Designing a minibinder against purine nucleoside phosphorylase

The target is purine nucleoside phosphorylase from a Gammaproteobacteria bacterium.

Target sequence: MIHKLLIKPDQLLGNGVTSFMLTKAYFERHSSELRESRSLEDFVGSKLGVPIVWLDQVHGSKVGSVHASTEDLIDACDGLYTEEENIALAIKTADCLPLILSSKEGTELSALHVGWKGLQKGIVENAILKFKCVTENLVAWLAPCISSENYEVGEDVYTLFVNSDSQSISSFISSSNNGKWLFSLKQECIRRLQRLGIEVISNQFCTFKDEDLFYSYRKNTSLKRMVTLTWRKNEK

Starting binder: MLSINGLSPASVAVLRDFLGLDEDEDEALLEEYASAFNPSNLEEMAEAYASGEAERWAERRARRRARRRGRRDSWWDDDR

Backbone model:
């Protein structure tokens, strides 16, 4: 069976917006060329044809603004926001949640690397504060991430979320292992978005389970990454 | 050359290269993946590729990454 090379949202996020994840299957189809490249970033850059701004992902909550003069990396940011055309925002993941936010008019974009630490510290809320439009004019796309049945976390993680917001309990289920919890990055992110009136587009993939499509750190400590990309170009 | 979804032959060619598809592979796959792109974006990718602009952006990224290699956030470093 031919596996998906790209995973895209089920509907366009905004006018002139392009968004997709490059899967494991994509990179394996390019394996010879990728091995000859100096880095993942060099390979993707050589294929895309637009400038790319990458995250310096530290599992924090900082969202940096991208302008035409921005270099190709912003220090210690797990999120990017832009109003610029033809500058791609890139997220590297193996189990963490790539989140794309767009205004429906396609005039504002954000790309977030969402792990449990950044989520708990408010990266989603920080990104939303960058937008000039009202939250009801936003669309969110959750790209594939690890699902809760494969994402066991400790009591410390549970306590941090529930002490901060008691409603976060709905994103946790007791694990069969004593003192452990199964955590849904996806559900907690959806909950935070929907309470602000933001339309959410998601999927049924699990990066741990669907090993033909995804690299997983939790499953086999993979150092390889999927890449989620977004950029905008309004029609002239 | 055939137009797919109203795309120019140059845009189709760059899409095939981007996806790693041979000329013999199914046009249905091209149509499926072409829908992931705004057509103007594919045309601009084709133009940037022909002009060498894509290589210049990749080179800028390589220089930046070399300056950053002391970072400890290893999830993002892939030394293939």
């Amino acid at each position: 069976m031919i596996h998906k090379l790209l995973i895209k949202p089920d509907q366009l996020l905004g006018n002139g917006v392009t968004s997709f994840m490059l899967t494991k299957a994509y990179f394996e189809r390019h394996s010879s060329e990728l091995r000859e490249s100096r880095s993942l970033e060099d390979f993707v850059g050589s294929k895309l044809g637009v400038p790319i701004v990458w995250l310096d992902q530290v599992h924090g909550s900082k969202v940096g603004s991208v302008h035409a003069s921005t270099e190709d990396l912003i220090d210690a940011c797990d999120g990017l926001y832009t109003e610029e055309e033809n500058i791609a925002l890139a997220i590297k993941t193996a189990d963490c949640l790539p989140l794309i936010l767009s205004s429906k008019e396609g005039t504002e974009l954000s790309a977030l690397h969402v792990g449990w630490k950044g989520l708990q510290k408010g990266i989603v809320e920080n990104a939303i504060l960058k937008f000039k439009c009202v939250t009801e004019n936003l669309v969110a796309w959750l790209a594939p991430c690890i699902s809760s049945e494969n994402y066991e976390v400790g009591e410390d993680v549970y306590t941090l979320f529930v002490n901060s917001d008691s409603q976060s309990i709905s994103s946790f289920i007791s694990s069969s292992n004593n003192g452990k919890w199964l955590f849904s990055l996806k559900q907690e992110c959806i909950r935070r978005l929907q309470r602000l009136g933001i339309e959410v587009i998601s999927n049924q993939f699990c990066t741990f389970k669907d090993e033909d499509l995804f690299y997983s750190y939790r499953k086999n400590t993979s150092l390889k990454r999927m890449v989620t990309l977004t950029w905008r170009k309004n029609e002239k | 050359m055939l137009s797919i979804n109203g795309l120019s032959p140059a845009s189709v060619a760059v899409l095939r290269d981007f996806l790693g598809l041979d000329e013999d592979e199914d046009e249905a796959l091209l149509e499926e993946y072409a829908s992931a792109f705004n057509p103007s974006n594919l045309e601009e990718m084709a133009e940037a590729y022909a002009s060498g602009e894509a290589e210049r952006w990749a080179e800028r990224r390589a220089r930046r990454r070399a300056r950053r290699r002391g970072r400890r956030d290893s999830w993002w470093d892939d030394d293939r």

All structures and binding effects here are computed, not measured.

1. The first round, E59L + R65L, leaves predicted affinity essentially unchanged, so the starting binder remains the working design. On binder helix 4, L65 lies against target E41 as the arginine did and also reaches target L73, with no evident net benefit. Position 59 holds no steady contact as either glutamate or leucine.

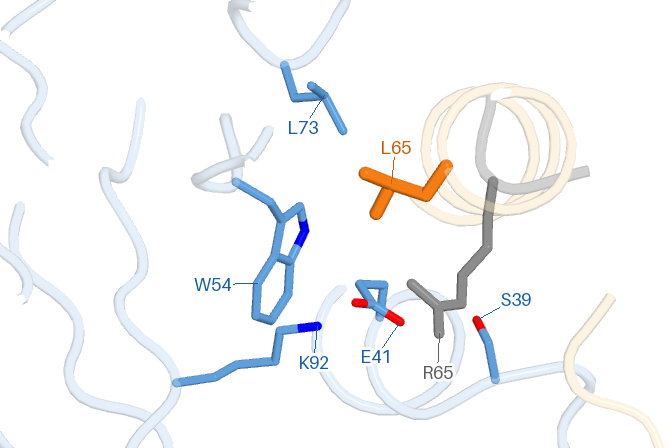
R65L, with the old side chain in gray, the new one in orange, and target S39, E41, W54, L73 and K92 in blue. These views use one predicted model apiece and draw its polar contacts as dashes; the text counts only contacts that most of the models share.

2. L21F is expected to enhance affinity and is kept. In the loop after binder helix 1, leucine only grazes target L5 and R29, whereas phenylalanine rests against both, probably because its broad ring bridges the gap. The binder also shifts, so that its L19 backbone hydrogen-bonds to target R29 and its L29 meets target I2.

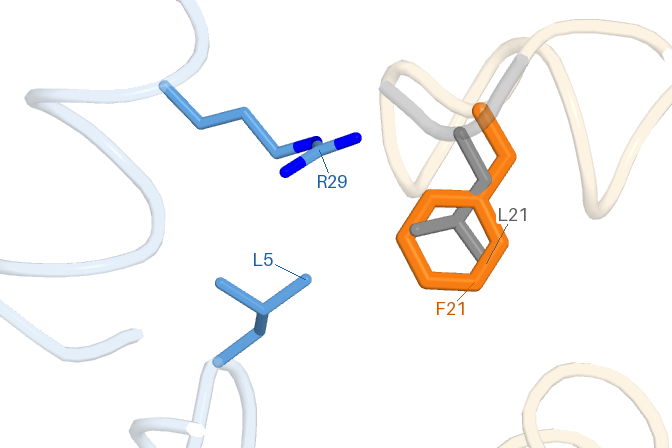
L21F beside target L5 and R29.

3. E44Q + Y49H + A62S comes out ahead in the prediction and becomes the working design. On binder helix 3, Q44 stays against target K233 without the former salt bridge, while H49 hydrogen-bonds to the target backbone at K47 instead of S46. On helix 4, serine supplies a hydroxyl that alanine lacks and hydrogen-bonds to target D42. Any of these swaps could account for the gain.

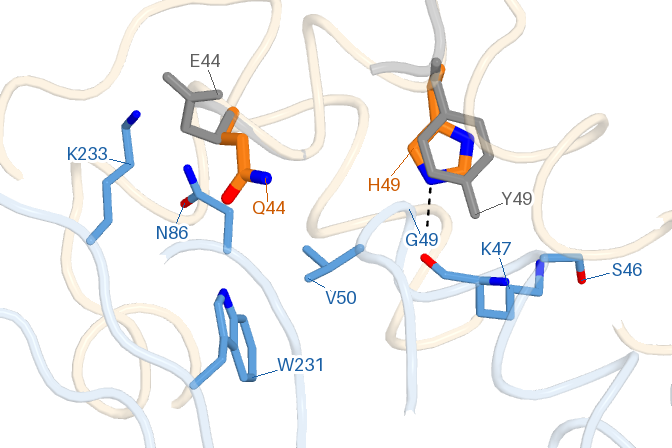
E44Q + Y49H among target residues including S46, K47 and K233.

4. A58V + R69Y is expected to help, and both helix 4 swaps carry forward. Where alanine meets only target S46, the branched valine covers D42, G45 and S46, suggesting a closer fit against that target helix. Position 69 trades a glancing contact with target S39 for one with L73. Binder E59 also gains a salt bridge to target R38, so the benefit may have several sources.

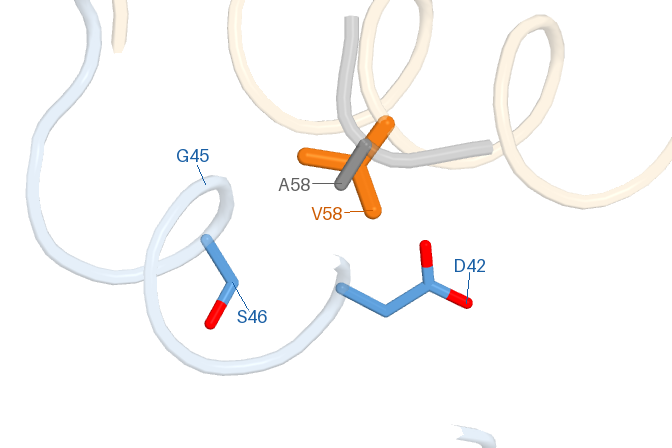
A58V with target D42, G45 and S46.

5. With N41Q + R67E, the binder comes out ahead in the prediction, and the pair is adopted. Glutamine, longer by one methylene, keeps the hydrogen bond from helix 3 to target T18, adds one to the target G16 backbone and leans on target K233 instead of W231. Binder N38 loses its backbone bond to T18. Position 67 has no steady partner either way, making Q41 the likelier, though unproven, contributor.

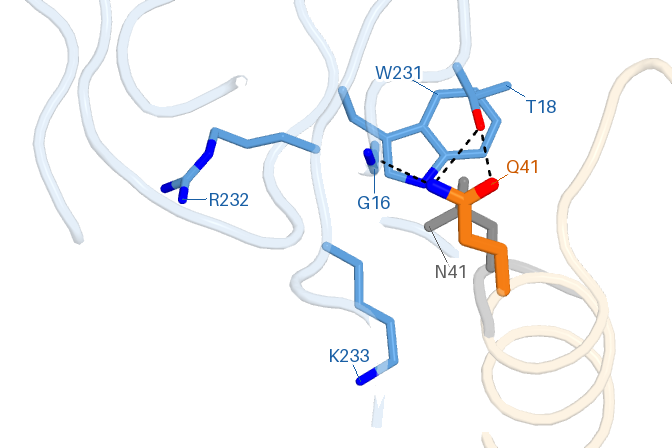
N41Q with target G16, T18, W231, R232 and K233.

6. F21Y + A48D + Y69F + D77Y is expected to reduce affinity and is dropped. Binder Y21 preserves the phenylalanine's contacts and Y77 finds no steady partner, but F69 loses target L73. Binder D48 draws away from target G49, and nearby binder H49 and W57 lose contacts too. A carboxylate may be poorly suited to the close approach alanine makes here, although this round does not isolate it.

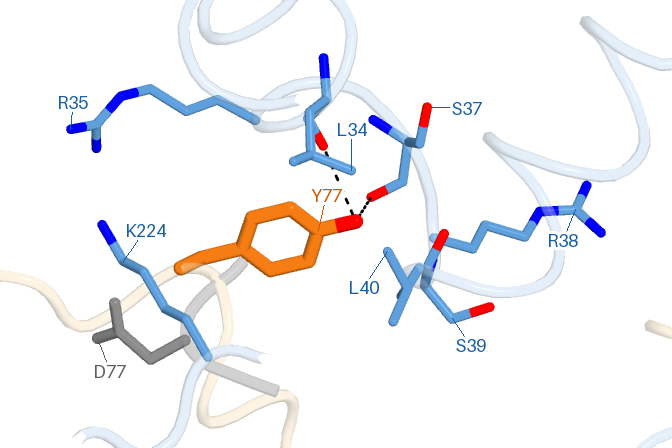
D77Y with target residues including L34, R35, R38 and K224.

7. F18H + Q41W + A54P + R72M falls far behind in the prediction and is discarded. On helix 1, F18 nestles among target L6, F20, L22, Y26, K47 and L48. Histidine stays by target Y26, H30 and K47 but gives up the leucines and F20. The binder adopts a different pose, with W41 on target K47 and without glutamine's hydrogen bonds, P54 out of contact, and M72 on target L223 and R225. Losing a hydrophobic anchor is a plausible cause, but the other swaps may share the blame.

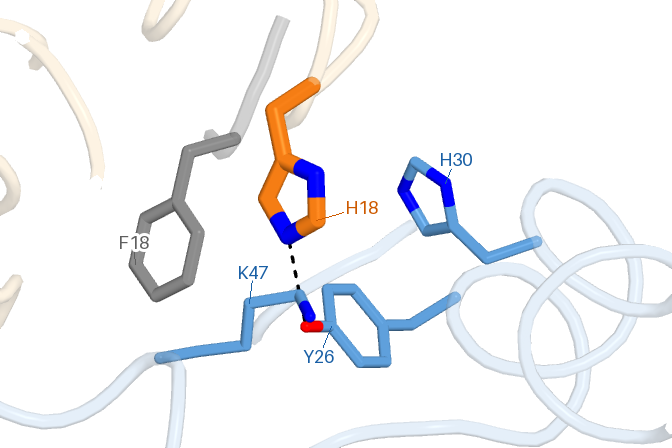
F18H with target Y26, H30 and K47, the old binder overlaid on the new pose.

8. D22G + S40A makes no appreciable difference to the prediction, and the working design stands. Binder loop position 22 has no lasting contact before or after. On helix 3, alanine touches target K233 just as serine does, suggesting that the hydroxyl is dispensable.

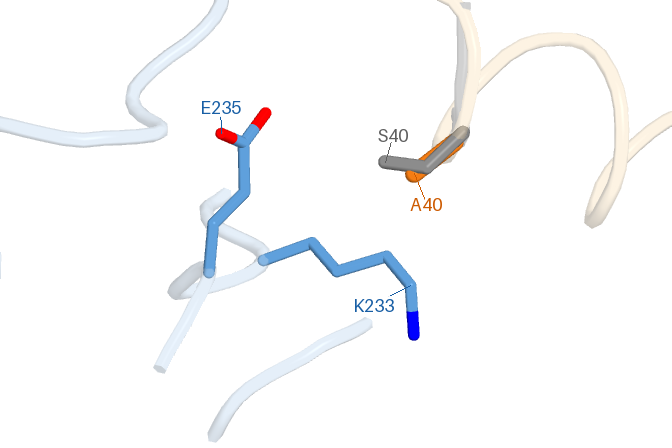
S40A near target K233 and E235.

9. Predicted affinity holds level with V14L, which is not retained. The longer side chain on helix 1 just brushes target K47, and binder M45 picks up target G49. These additions appear too marginal to matter.

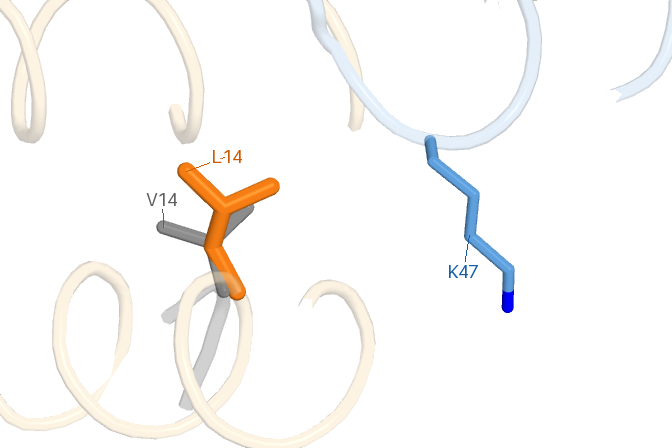
V14L near target K47.

10. V14L + D17S + D77R ties with the working design in the prediction and is set aside. Binder L14 again skims target K47, while S17 replaces the aspartate's salt bridge to that lysine with hydrogen bonds. In the binder's tail, R77 bonds to the backbone of target R35, W76 gains target F27 and Y215, and W75 leaves target L34. New contacts evidently need not add up to a gain.

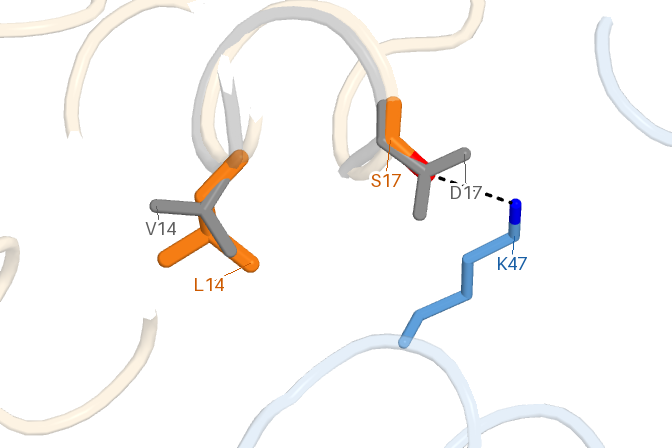
V14L + D17S beside target K47.

11. E32W + Q41R + E59D is expected to hurt and is rejected. On helix 2, W32 gains target H3 and K8. However, binder R41 lacks glutamine's hydrogen bonds to target G16 and T18 and brings a positive charge near target K233, while the shorter D59 loses the salt bridge to target R38. These polar losses, with reduced packing elsewhere, may outweigh what tryptophan adds.

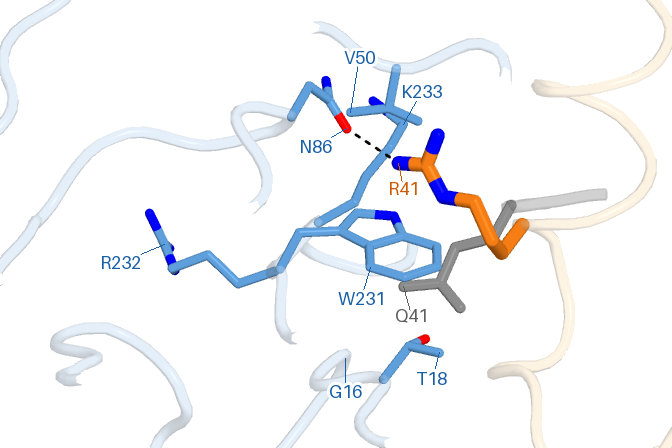
Q41R among target residues including G16, T18, W231 and K233.

12. D77R + D78R is computed to be neutral and is not carried forward. Binder position 77 has no stable partner, and position 78 loosens its contact with target L223. Tolerance of both charge reversals suggests that the tip of the tail contributes little.

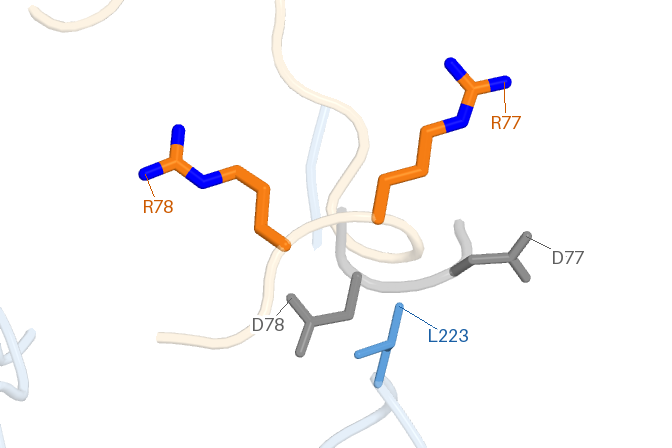
D77R + D78R with target L223, the old binder overlaid on the new pose.

13. E25D + Q41H + A54H + E59D comes out behind in the prediction, leaving the working design in place. Binder D25 and D59 keep the salt bridges to target R29 and R38. Binder H41 retains the bonds to target G16 and T18 and adds V17 and W231 as partners, while H54 engages target S46 and G49. Although binder H49 loses target G49, the contacts do not readily explain the decline.

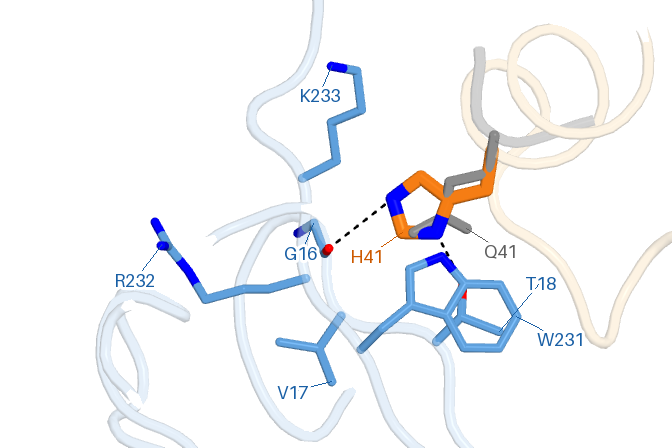
Q41H with target G16, V17, T18, W231, R232 and K233.

14. D78R alone is expected neither to help nor to hurt, and is left out. The arginine gives up the aspartate's contact with target L223, and binder W76 parts from target R35. Neither tail contact seems important.

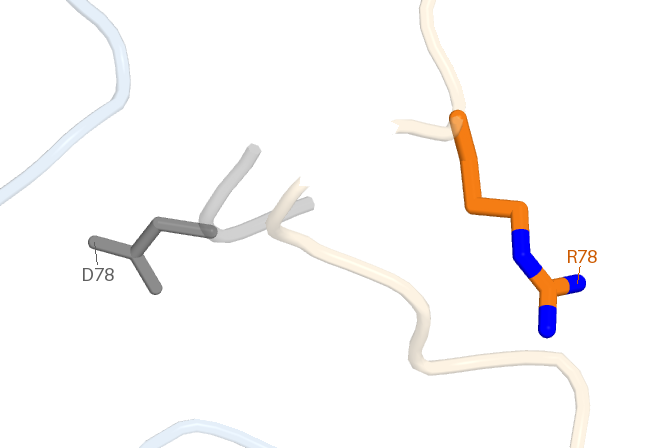
D78R with the old binder overlaid on the new pose and no target residue near enough to draw.

15. N38T + S40A + R61Y + D78R is expected to enhance affinity and becomes the working design. On helix 4, Y61 forfeits arginine's salt bridges to target D42 and D72 but lies against target E41, W54, D72 and now L73. Neighboring binder R60 takes up a salt bridge to D72 and bonds to the target S69 backbone. Binder T38 keeps a hydrogen bond to target E235, A40 moves onto that glutamate, and R78 touches target L223. Since S40A and D78R were neutral earlier, R61Y or N38T more likely drives the gain.

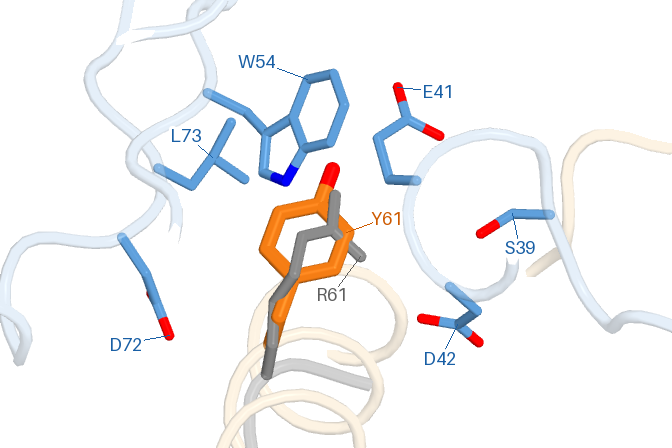
R61Y with target S39, E41, D42, W54, D72 and L73.

16. The prediction hardly moves with D17P, which is not adopted. Proline on helix 1 removes the salt bridge to target K47 and only grazes K47 and H30. Other contacts are reshuffled, perhaps offsetting one another: binder F18 loses target L22, for example, while binder Y69 regains target L73.

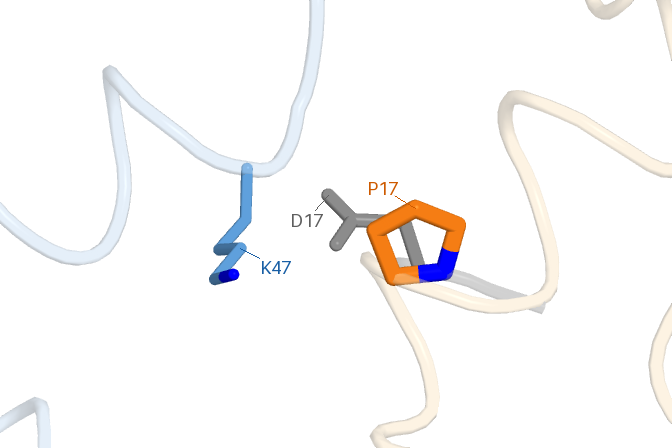
D17P beside target K47.

17. D17S leaves expected affinity about the same, and the working design keeps its aspartate. Serine hydrogen-bonds to target K47 through both side chain and backbone, in place of the salt bridge. Together with the proline result, this suggests that position 17 needs no charge.

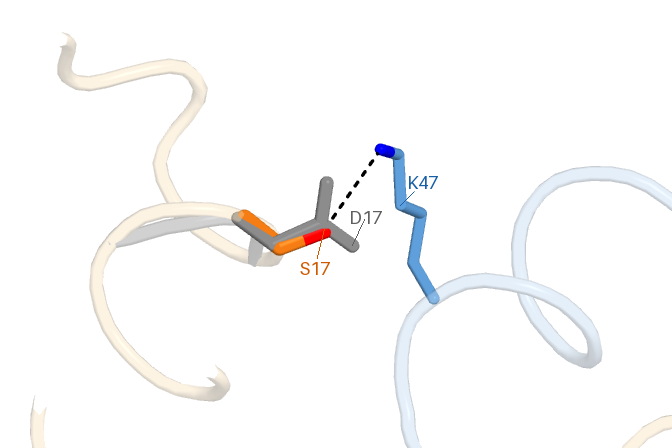
D17S beside target K47.

The best design is that of round 15, which comes out far ahead of the start in the prediction and has a confidently modelled interface. It carries L21F + N38T + S40A + N41Q + E44Q + Y49H + A58V + R61Y + A62S + R67E + R69Y + D78R.

Final binder: MLSINGLSPASVAVLRDFLGFDEDEDEALLEEYASAFTPAQLEQMAEAHASGEAERWVERYSRRRAERYGRRDSWWDRDR

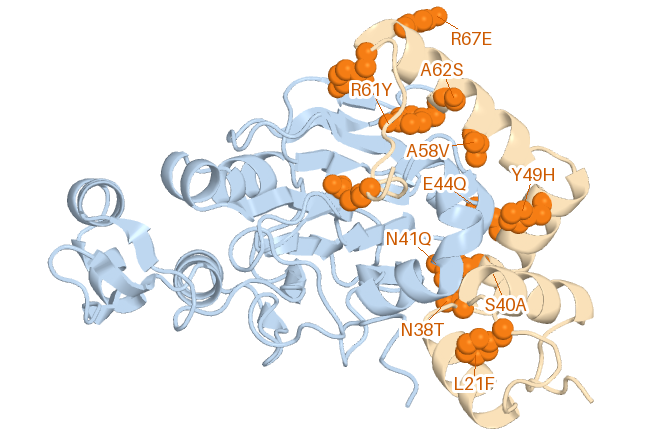
The final complex, with the target in pale blue, the binder in pale orange and side chains that differ from the start as orange spheres.

Against this target, the predictions favor a hydrophobic core of contacts: binder F18 in the patch around target L6, F20, L22 and Y26, supported by binder L19, Y33 and F37. They also favor phenylalanine at binder position 21 against target L5 and R29, the only gain traced to a single swap.

The other preferences rest on grouped swaps and are less certain. Binder helix 3 fares best with Q41 bonding to target G16 and T18, a small A48 against target G49, and H49 beside target K47. On helix 4, the favored designs place a compact V58 against target D42, G45 and S46, a polar S62 nearby, and an aromatic Y61 against target W54 and L73, with binder E59 and R60 pairing with target R38 and D72.

The predictions argue for caution with histidine at binder position 18, aspartate at 48 or 59, and tryptophan, arginine or histidine at 41, all of which appear only in combinations that fall behind. They show little to gain from the swaps tried at binder positions 14, 17 and 22, or from reversing charges at the tip of the tail.